# Substitutions in a nanobody designed against a PadR-domain protein

The target is a transcription regulator PadR N-terminal domain-containing protein from Eubacteriales.

Target sequence: MARGKKSDKDSGHSFEDYFKRAASPMLVLYLLSEEPMYVYQMTQELERRSFGVYTLSLLYPVIYRLVDQGYLEEGDKQISPDNRVRQYYRITDAGREYLHSLFPRYLKLHQAVLDIMDAGTDLGGSNR

Starting nanobody, numbered sequentially along the chain: EVQLVESGGGLVQAGGSLRLSCVASGIISTKGFMAWYRQPPGNERDWVATILRDTGGYADSVKGRFTVSRDNAKNTLYLQMNSLEPEDTATYYCWDHKNQIWGQGTLVTVSS

In silico complex, binder last:
């Protein structure tokens, strides 16, 4: 079996899948910089804060990788407000440092995309 | 509506220290990202430091020498710069992500 062979799921047909794979680590770190959360809670916050745009994220692989990298750690299992036993996660000091490095890098890449798409346009006032 | 005004720049000898201030004339987010950037003469703006609530992050070139902080009561973001080097010479800009605004910049010149 080819390890890491996710080509069927990673066929390249979903722009959203590629984008979420890239962006979700930063967003998870940001949410957990506010407070510890369980996975379903993080999923709901992503959807709520994005007004429905950021839905159906596959967060478990992201979270497990961030834990393995030392950016998150498992917290206590606790009874959540909906009266269920949940595994909470928390950001580590290394995770906070990583988050701070990711955000300006994201902003730089985002601006670069906009600049490329505005190249050759010389319209007054409305051009960035 | 919101404006950011940096101050505290000037001429300093290598090894010296400066403290920059960024005062906001309106409401800035105490929960969101704010940042310091710098633009060396003839170059692009480079990230220097980020603050999110009470935690800061730093570019490798300034880590250990610069400290970002904020005073919410004074609506002010600070950058403490120690052990300054000639390569730190730049115009320093404050950035507020919530409002998507820059300050006017303050010039720091580090002489050898």
């Amino acid at each position: 079996m080819a390890r890491g062979k996710k080509s069927d799921k990673d066929s390249g047909h979903s722009f959203e899948d590629y984008f979420k794979r890239a962006a979700s680590p930063m967003l998870v770190l940001y949410l957990l910089s506010e407070e510890p959360m369980y996975v379903y809670q993080m999923t709901q916050e992503l959807e709520r804060r994005s007004f429905g745009v950021y839905t159906l994220s596959l967060l478990y692989p992201v979270i497990y990788r961030l834990v393995d990298q030392g950016y998150l750690e498992e917290g206590d299992k606790q009874i959540s407000p909906d009266n269920r036993v949940r595994q909470y996660y928390r950001i580590t000091d290394a995770g906070r440092e990583y988050l701070h490095s990711l955000f300006p890098r994201y902003l730089k890449l985002h601006q670069a995309v906009l600049d490329i798409m505005d190249a050759g346009t010389d319209l007054g006032g409305s051009n960035r | 509506e919101v404006q950011l005004v940096e101050s505290g720049g000037g001429l300093v000898q290598a090894g010296g220290s400066l403290r920059l201030s960024c005062v906001a004339s309106g409401i800035i987010s105490t929960k969101g990202f704010m940042a310091w950037y710098r633009q060396p003469p003839g170059n692009e703006r480079d990230w220097v430091a980020t603050i999110l609530r009470d935690t800061g992050g730093y570019a490798d070139s300034v880590k250990g020498r610069f400290t970002v902080s904020r005073d919410n009561a004074k609506n002010t973001l600070y950058l403490q710069m120690n052990s300054l080097e000639p390569e730190d010479t730049a115009t320093y800009y404050c950035w507020d992500h919530k409002n998507q605004i820059w300050g006017q910049g303050t010039l720091v010149t580090v002489s050898s």

The structures and binding effects described here may be plausible, but all are computed rather than measured.

Variant 1. Assume T50S is introduced into the starting nanobody, the first reference. Is binding predicted to drop? Prediction: Yes, sharply. In the reference, T50 in the binder's CDR2 loop rests against target H100. Serine keeps the hydroxyl but lacks the methyl group, and no reliable bound structure emerges. The smaller side chain may be unable to reach the histidine.

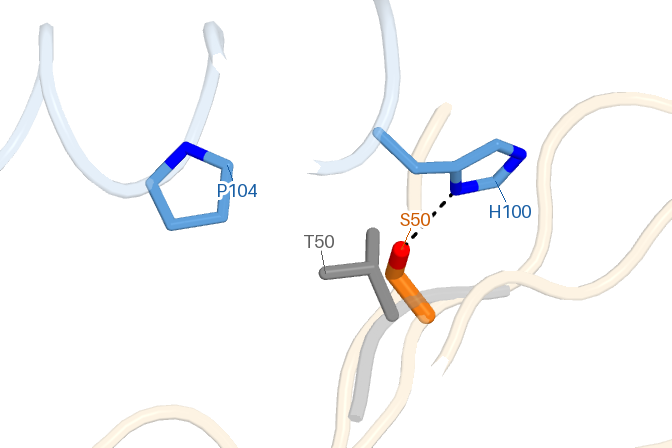
T50S beside target H100 and P104, with the old side chain gray, the new one orange and target residues blue. Dashes in these pictures mark polar contacts in a single prediction; some don't hold up in repeat predictions, and the text doesn't count them.

Variant 2. Does T50N leave binding unchanged? Prediction: No, modelled binding goes up. Where threonine simply lies against target H100, asparagine hydrogen-bonds to both its backbone and its side chain. The amide's reach and polarity probably outweigh the loss of contact between binder W47 and that histidine. This variant becomes the reference.

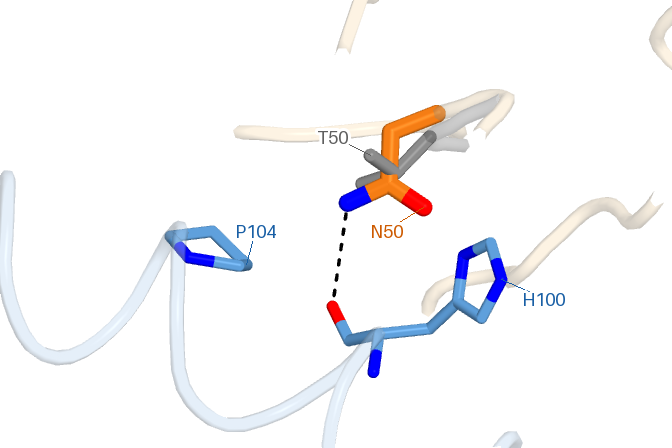
T50N with target H100 and P104.

Variant 3. Could F33Y weaken the interaction with the target? Prediction: Yes, it is expected to weaken it greatly. F33 in CDR1 touches target Y30 and F103. Tyrosine keeps only the F103 contact, although binder W47 regains its contact with target H100. The added hydroxyl may be poorly suited to this largely nonpolar patch, and the reference keeps F33.

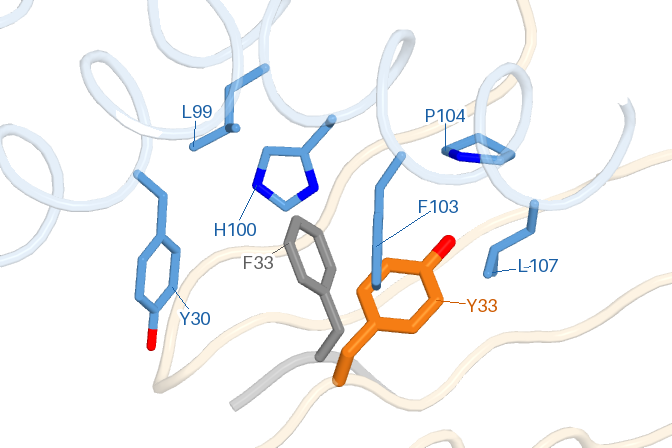
F33Y among target Y30, L99, H100 and F103.

Variant 4. How does R53S change affinity for the target? Prediction: It lowers computed affinity a great deal. R53 in CDR2 only grazes target S33 and E34, yet with serine the nanobody cannot be placed with confidence. Such light contacts do not explain so large a loss, though removing a positive charge near the acidic E34 may contribute.

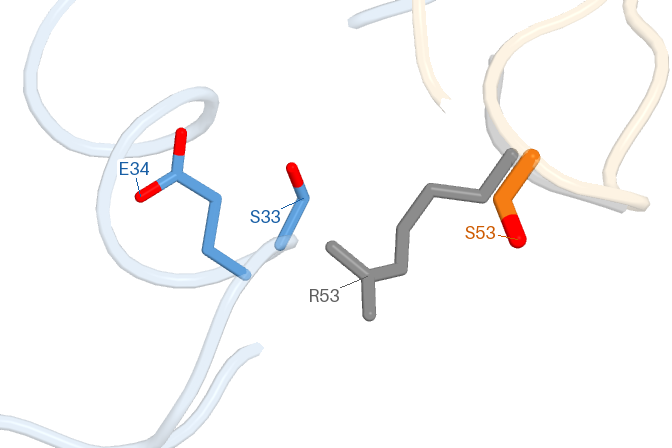
R53S laid onto the reference pose, near target S33 and E34.

Variant 5. Is T55I affinity-enhancing, affinity-reducing or affinity-neutral? Prediction: Strongly affinity-reducing, as modelled. T55 in CDR2 hydrogen-bonds to target H100, whereas the isoleucine variant has no dependable binding geometry. A wholly nonpolar side chain may be a poor match for the polar surroundings of target R96 and H100.

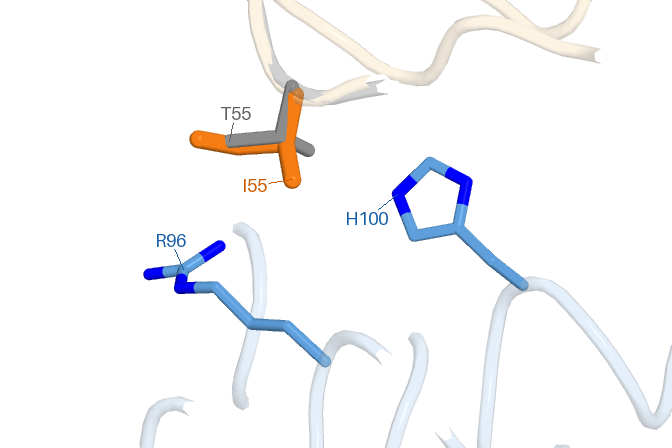
T55I superimposed on the reference pose, with target R96 and H100.

Variant 6. Tighter or looser binding after N50G? Prediction: Much looser binding is expected. Glycine removes the CDR2 amide that hydrogen-bonds to the backbone and side chain of target H100, and the nanobody's placement becomes uncertain. Together with the serine result, this suggests that position 50 needs enough side chain to reach the histidine.

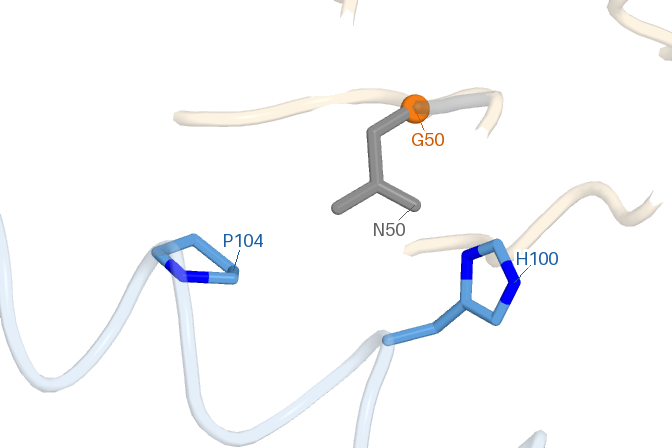
N50G laid onto the reference pose, beside target H100 and P104.

Variant 7. Assume G32V and L52F are introduced together. Is binding predicted to drop? Prediction: Yes, steeply. G32 in CDR1 has no lasting contact with the target, while L52 in CDR2 leans on target Y30. With both enlarged, no convincing complex forms. Valine could distort its loop or phenylalanine could crowd the interface, but the effects cannot be separated.

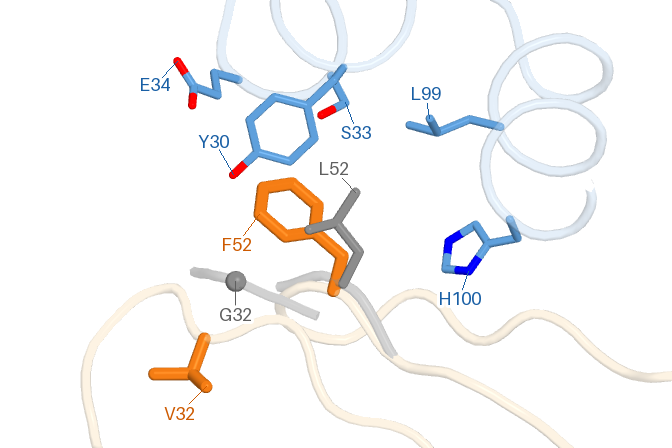
G32V and L52F overlaid on the reference pose, with target Y30, S33, E34, L99 and H100.

Variant 8. Does K31I leave binding unchanged? Prediction: No, computed binding falls a long way. K31 in CDR1 makes no consistent contact with the target, yet the isoleucine variant lacks a trustworthy bound structure. The contacts offer no explanation, and an indirect effect on the loop is only a possibility.

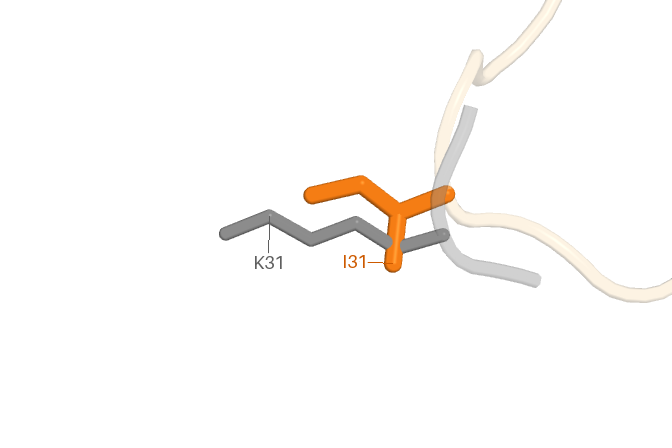
K31I laid onto the reference pose, with no target residue close enough to be drawn.

Variant 9. Could G57V weaken the interaction with the target? Prediction: Yes, a severe weakening is expected. G57 in CDR2 hydrogen-bonds through its backbone to target H100, and with valine there is no reliable fit. Glycine allows close approach and unusual backbone angles, either of which a branched side chain might prevent.

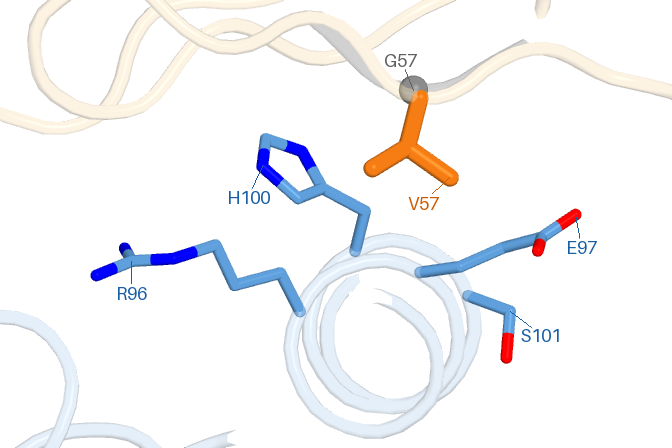
G57V superimposed on the reference pose, near target R96, E97, H100 and S101.

Variant 10. How does L52S change affinity for the target? Prediction: It lowers modelled affinity. The CDR2 leucine packs against target Y30, whereas serine only brushes Y30 and H100. Binder N50 and T55 now rest against target H100, and T55 loses a hydrogen bond to it. These shifts apparently cannot replace leucine's hydrophobic surface. The reference still carries T50N alone.

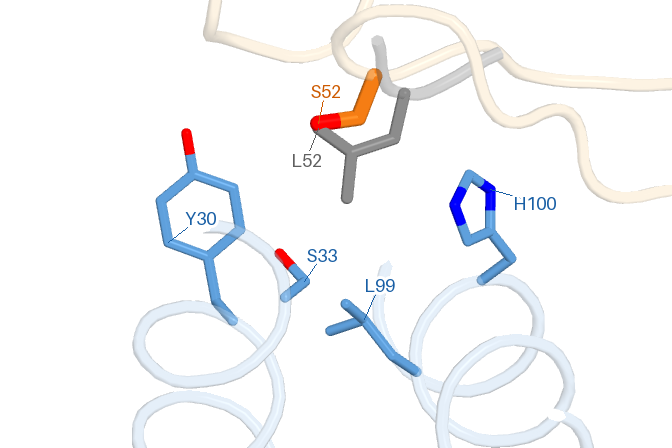
L52S with target Y30, S33, L99 and H100.

Variant 11. Which category fits F33W: affinity-enhancing, affinity-reducing or affinity-neutral? Prediction: Affinity-enhancing, as computed. The CDR1 ring gives up target Y30, keeps F103, and adds L99 and H100. Binder R53 gains a hydrogen bond to the backbone of target S33, while binder T55 trades a hydrogen bond to target H100 for packing against R96 and H100. Unlike tyrosine, the broad indole seems to repay the loss of Y30 by covering more of the neighboring helix. F33W joins T50N in the reference.

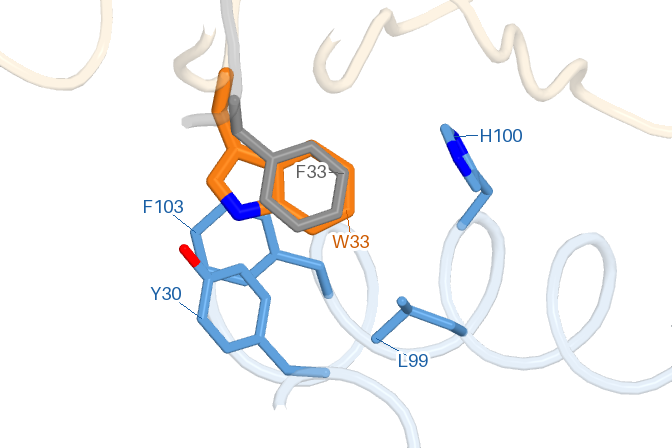
F33W among target Y30, L99, H100 and F103.

Variant 12. Tighter or looser binding after G57E? Prediction: Far looser, as modelled. The reference has a backbone hydrogen bond from this CDR2 glycine to target H100, but the glutamate variant cannot be positioned reliably. Since a charged side chain fares as poorly as nonpolar valine, the constraint is probably space or backbone shape.

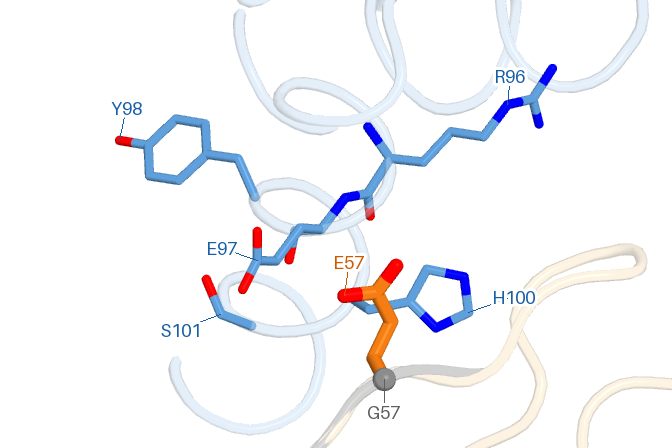
G57E overlaid on the reference pose, with target R96, E97, Y98, H100 and S101.

Variant 13. Assume G56Q and H97F are introduced together. Is binding predicted to drop? Prediction: No, it is predicted to rise. Position 56 in CDR2 only skims target H100, before and after. In CDR3, H97 contacts target F103 and L107, while F97 contacts just F103.

Elsewhere, binder W47 gains contact with target S101, and binder R53 swaps its hydrogen bond to the backbone of target S33 for a salt bridge with E34. Binder T55 bonds to target H100 through its side chain in place of its backbone, and binder W95 loses contact with target G124. Pairing two phenylalanine rings may help, as may the salt bridge, but neither substitution can be credited alone. Both enter the reference.

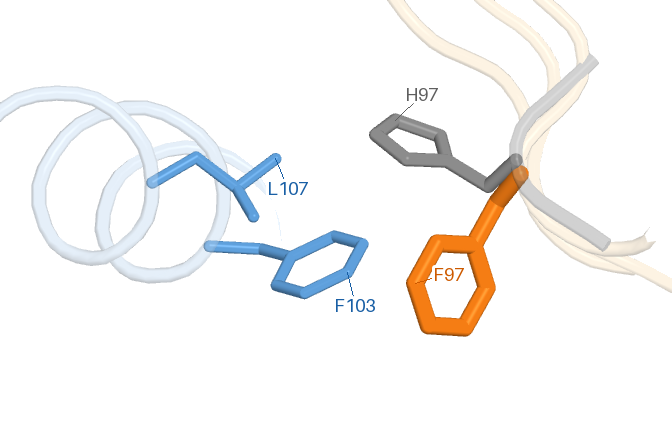
H97F beside target F103 and L107.

Variant 14. Does W33S leave binding unchanged? Prediction: No, predicted binding drops heavily. The CDR1 tryptophan spans target L99, H100 and F103, whereas serine reaches only F103. Binder L52 moves from target Y30 to H100 and F103, and binder F97 picks up target L107. Binder T55 and W95 lose their packing against target H100 and F103, respectively. The rearrangement seems unable to fill the space the indole leaves, and W33 stays.

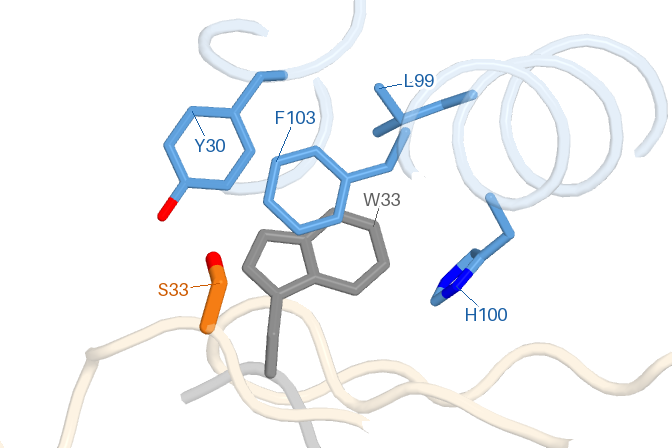
W33S with target Y30, L99, H100 and F103.

Variant 15. Could T55H weaken the interaction with the target? Prediction: Unlikely; it is expected to stay similar. The CDR2 threonine hydrogen-bonds to and lies against target H100, and histidine makes the same kinds of contact with target R96 instead. Set beside the isoleucine result, this suggests that a polar group matters more here than its exact partner. The reference keeps T55.

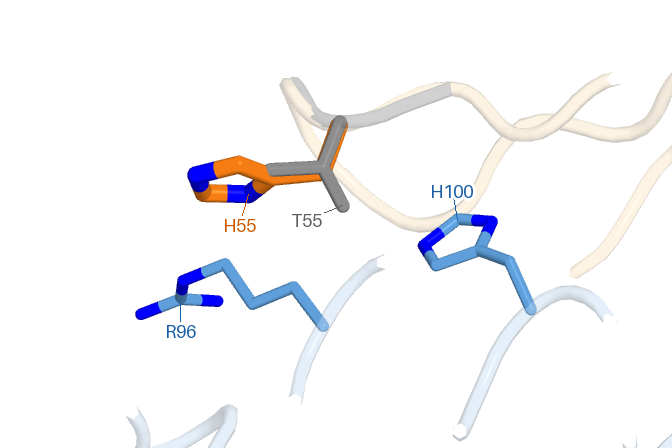
T55H with target R96 and H100.

Variant 16. How do N50Y and Q56S together change affinity? Prediction: They lower computed affinity substantially. In the reference CDR2, N50 hydrogen-bonds to the backbone and side chain of target H100, which Q56 hardly reaches. The variant yields no credible bound arrangement. Tyrosine may be too bulky for asparagine's place, although a contribution from Q56S cannot be excluded.

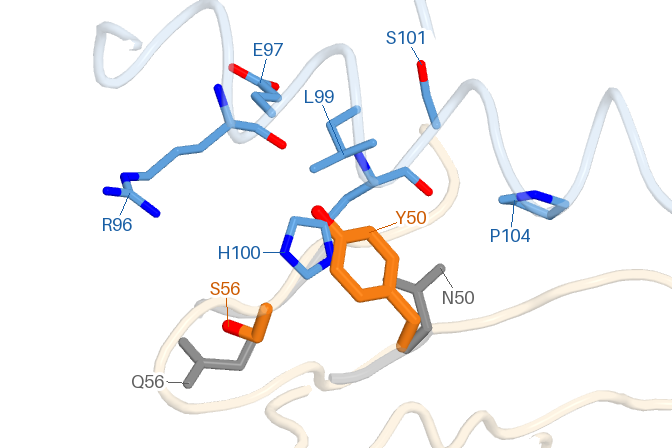
N50Y and Q56S laid onto the reference pose, near target R96, H100, S101 and P104.

Variant 17. Tighter or looser binding after L52T with G57I? Prediction: Much looser binding is expected. In the reference, these CDR2 positions supply packing against target Y30 and a backbone hydrogen bond to target H100, respectively. After the substitutions, the binding geometry is uncertain. Earlier variants suggest that both shortening L52 and enlarging G57 are costly, but their shares here are unknown.

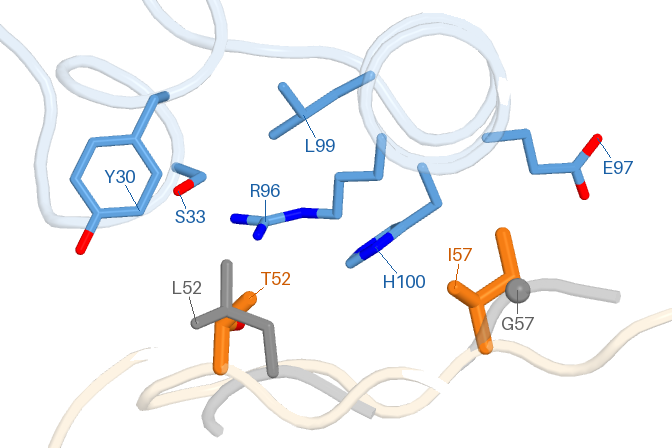
L52T and G57I with target Y30, S33, R96, E97, L99 and H100.

The best design overall is variant 13, which carries F33W, T50N, G56Q and H97F. It is predicted to bind far better than the starting nanobody, and its interface is modelled with confidence.

Final sequence: EVQLVESGGGLVQAGGSLRLSCVASGIISTKGWMAWYRQPPGNERDWVANILRDTQGYADSVKGRFTVSRDNAKNTLYLQMNSLEPEDTATYYCWDFKNQIWGQGTLVTVSS

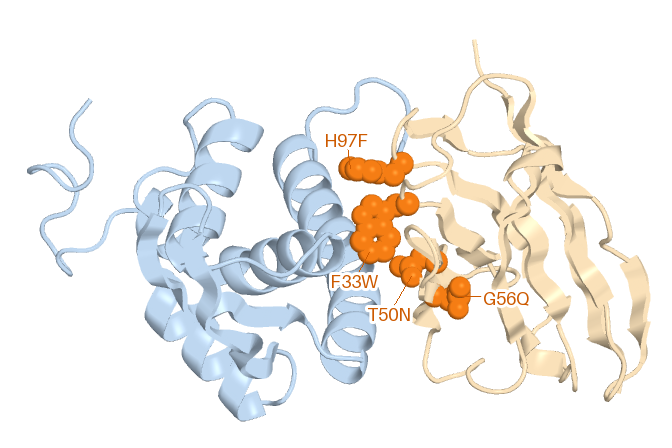
The whole final complex, with the target pale blue, the binder pale orange and the side chains that differ from the start as orange spheres.

The predictions favor a binder that surrounds target H100 with hydrogen bonds and covers the adjacent helical surface with large, mostly nonpolar side chains. In CDR2, that means asparagine at 50 to reach the histidine and its backbone, glycine at 57 for a backbone hydrogen bond, and a polar residue such as threonine or histidine at 55. For packing, they favor tryptophan at binder position 33 over target L99, H100 and F103, and leucine at 52 against target Y30.

Around this core, binder W95 meets target F103 and L107, binder F97 meets target F103, and binder W47 meets target S101 and P104. The evidence for F97 comes only in combination with Q56. Binder R53 and K63 add salt bridges to target E34 and E97, respectively.

The predictions disfavor shrinking binder positions 33, 50, 52 or 53, placing tyrosine at 33, putting isoleucine at 55, and adding a side chain at 57. They also favor keeping binder K31, even though it has no steady contact with the target.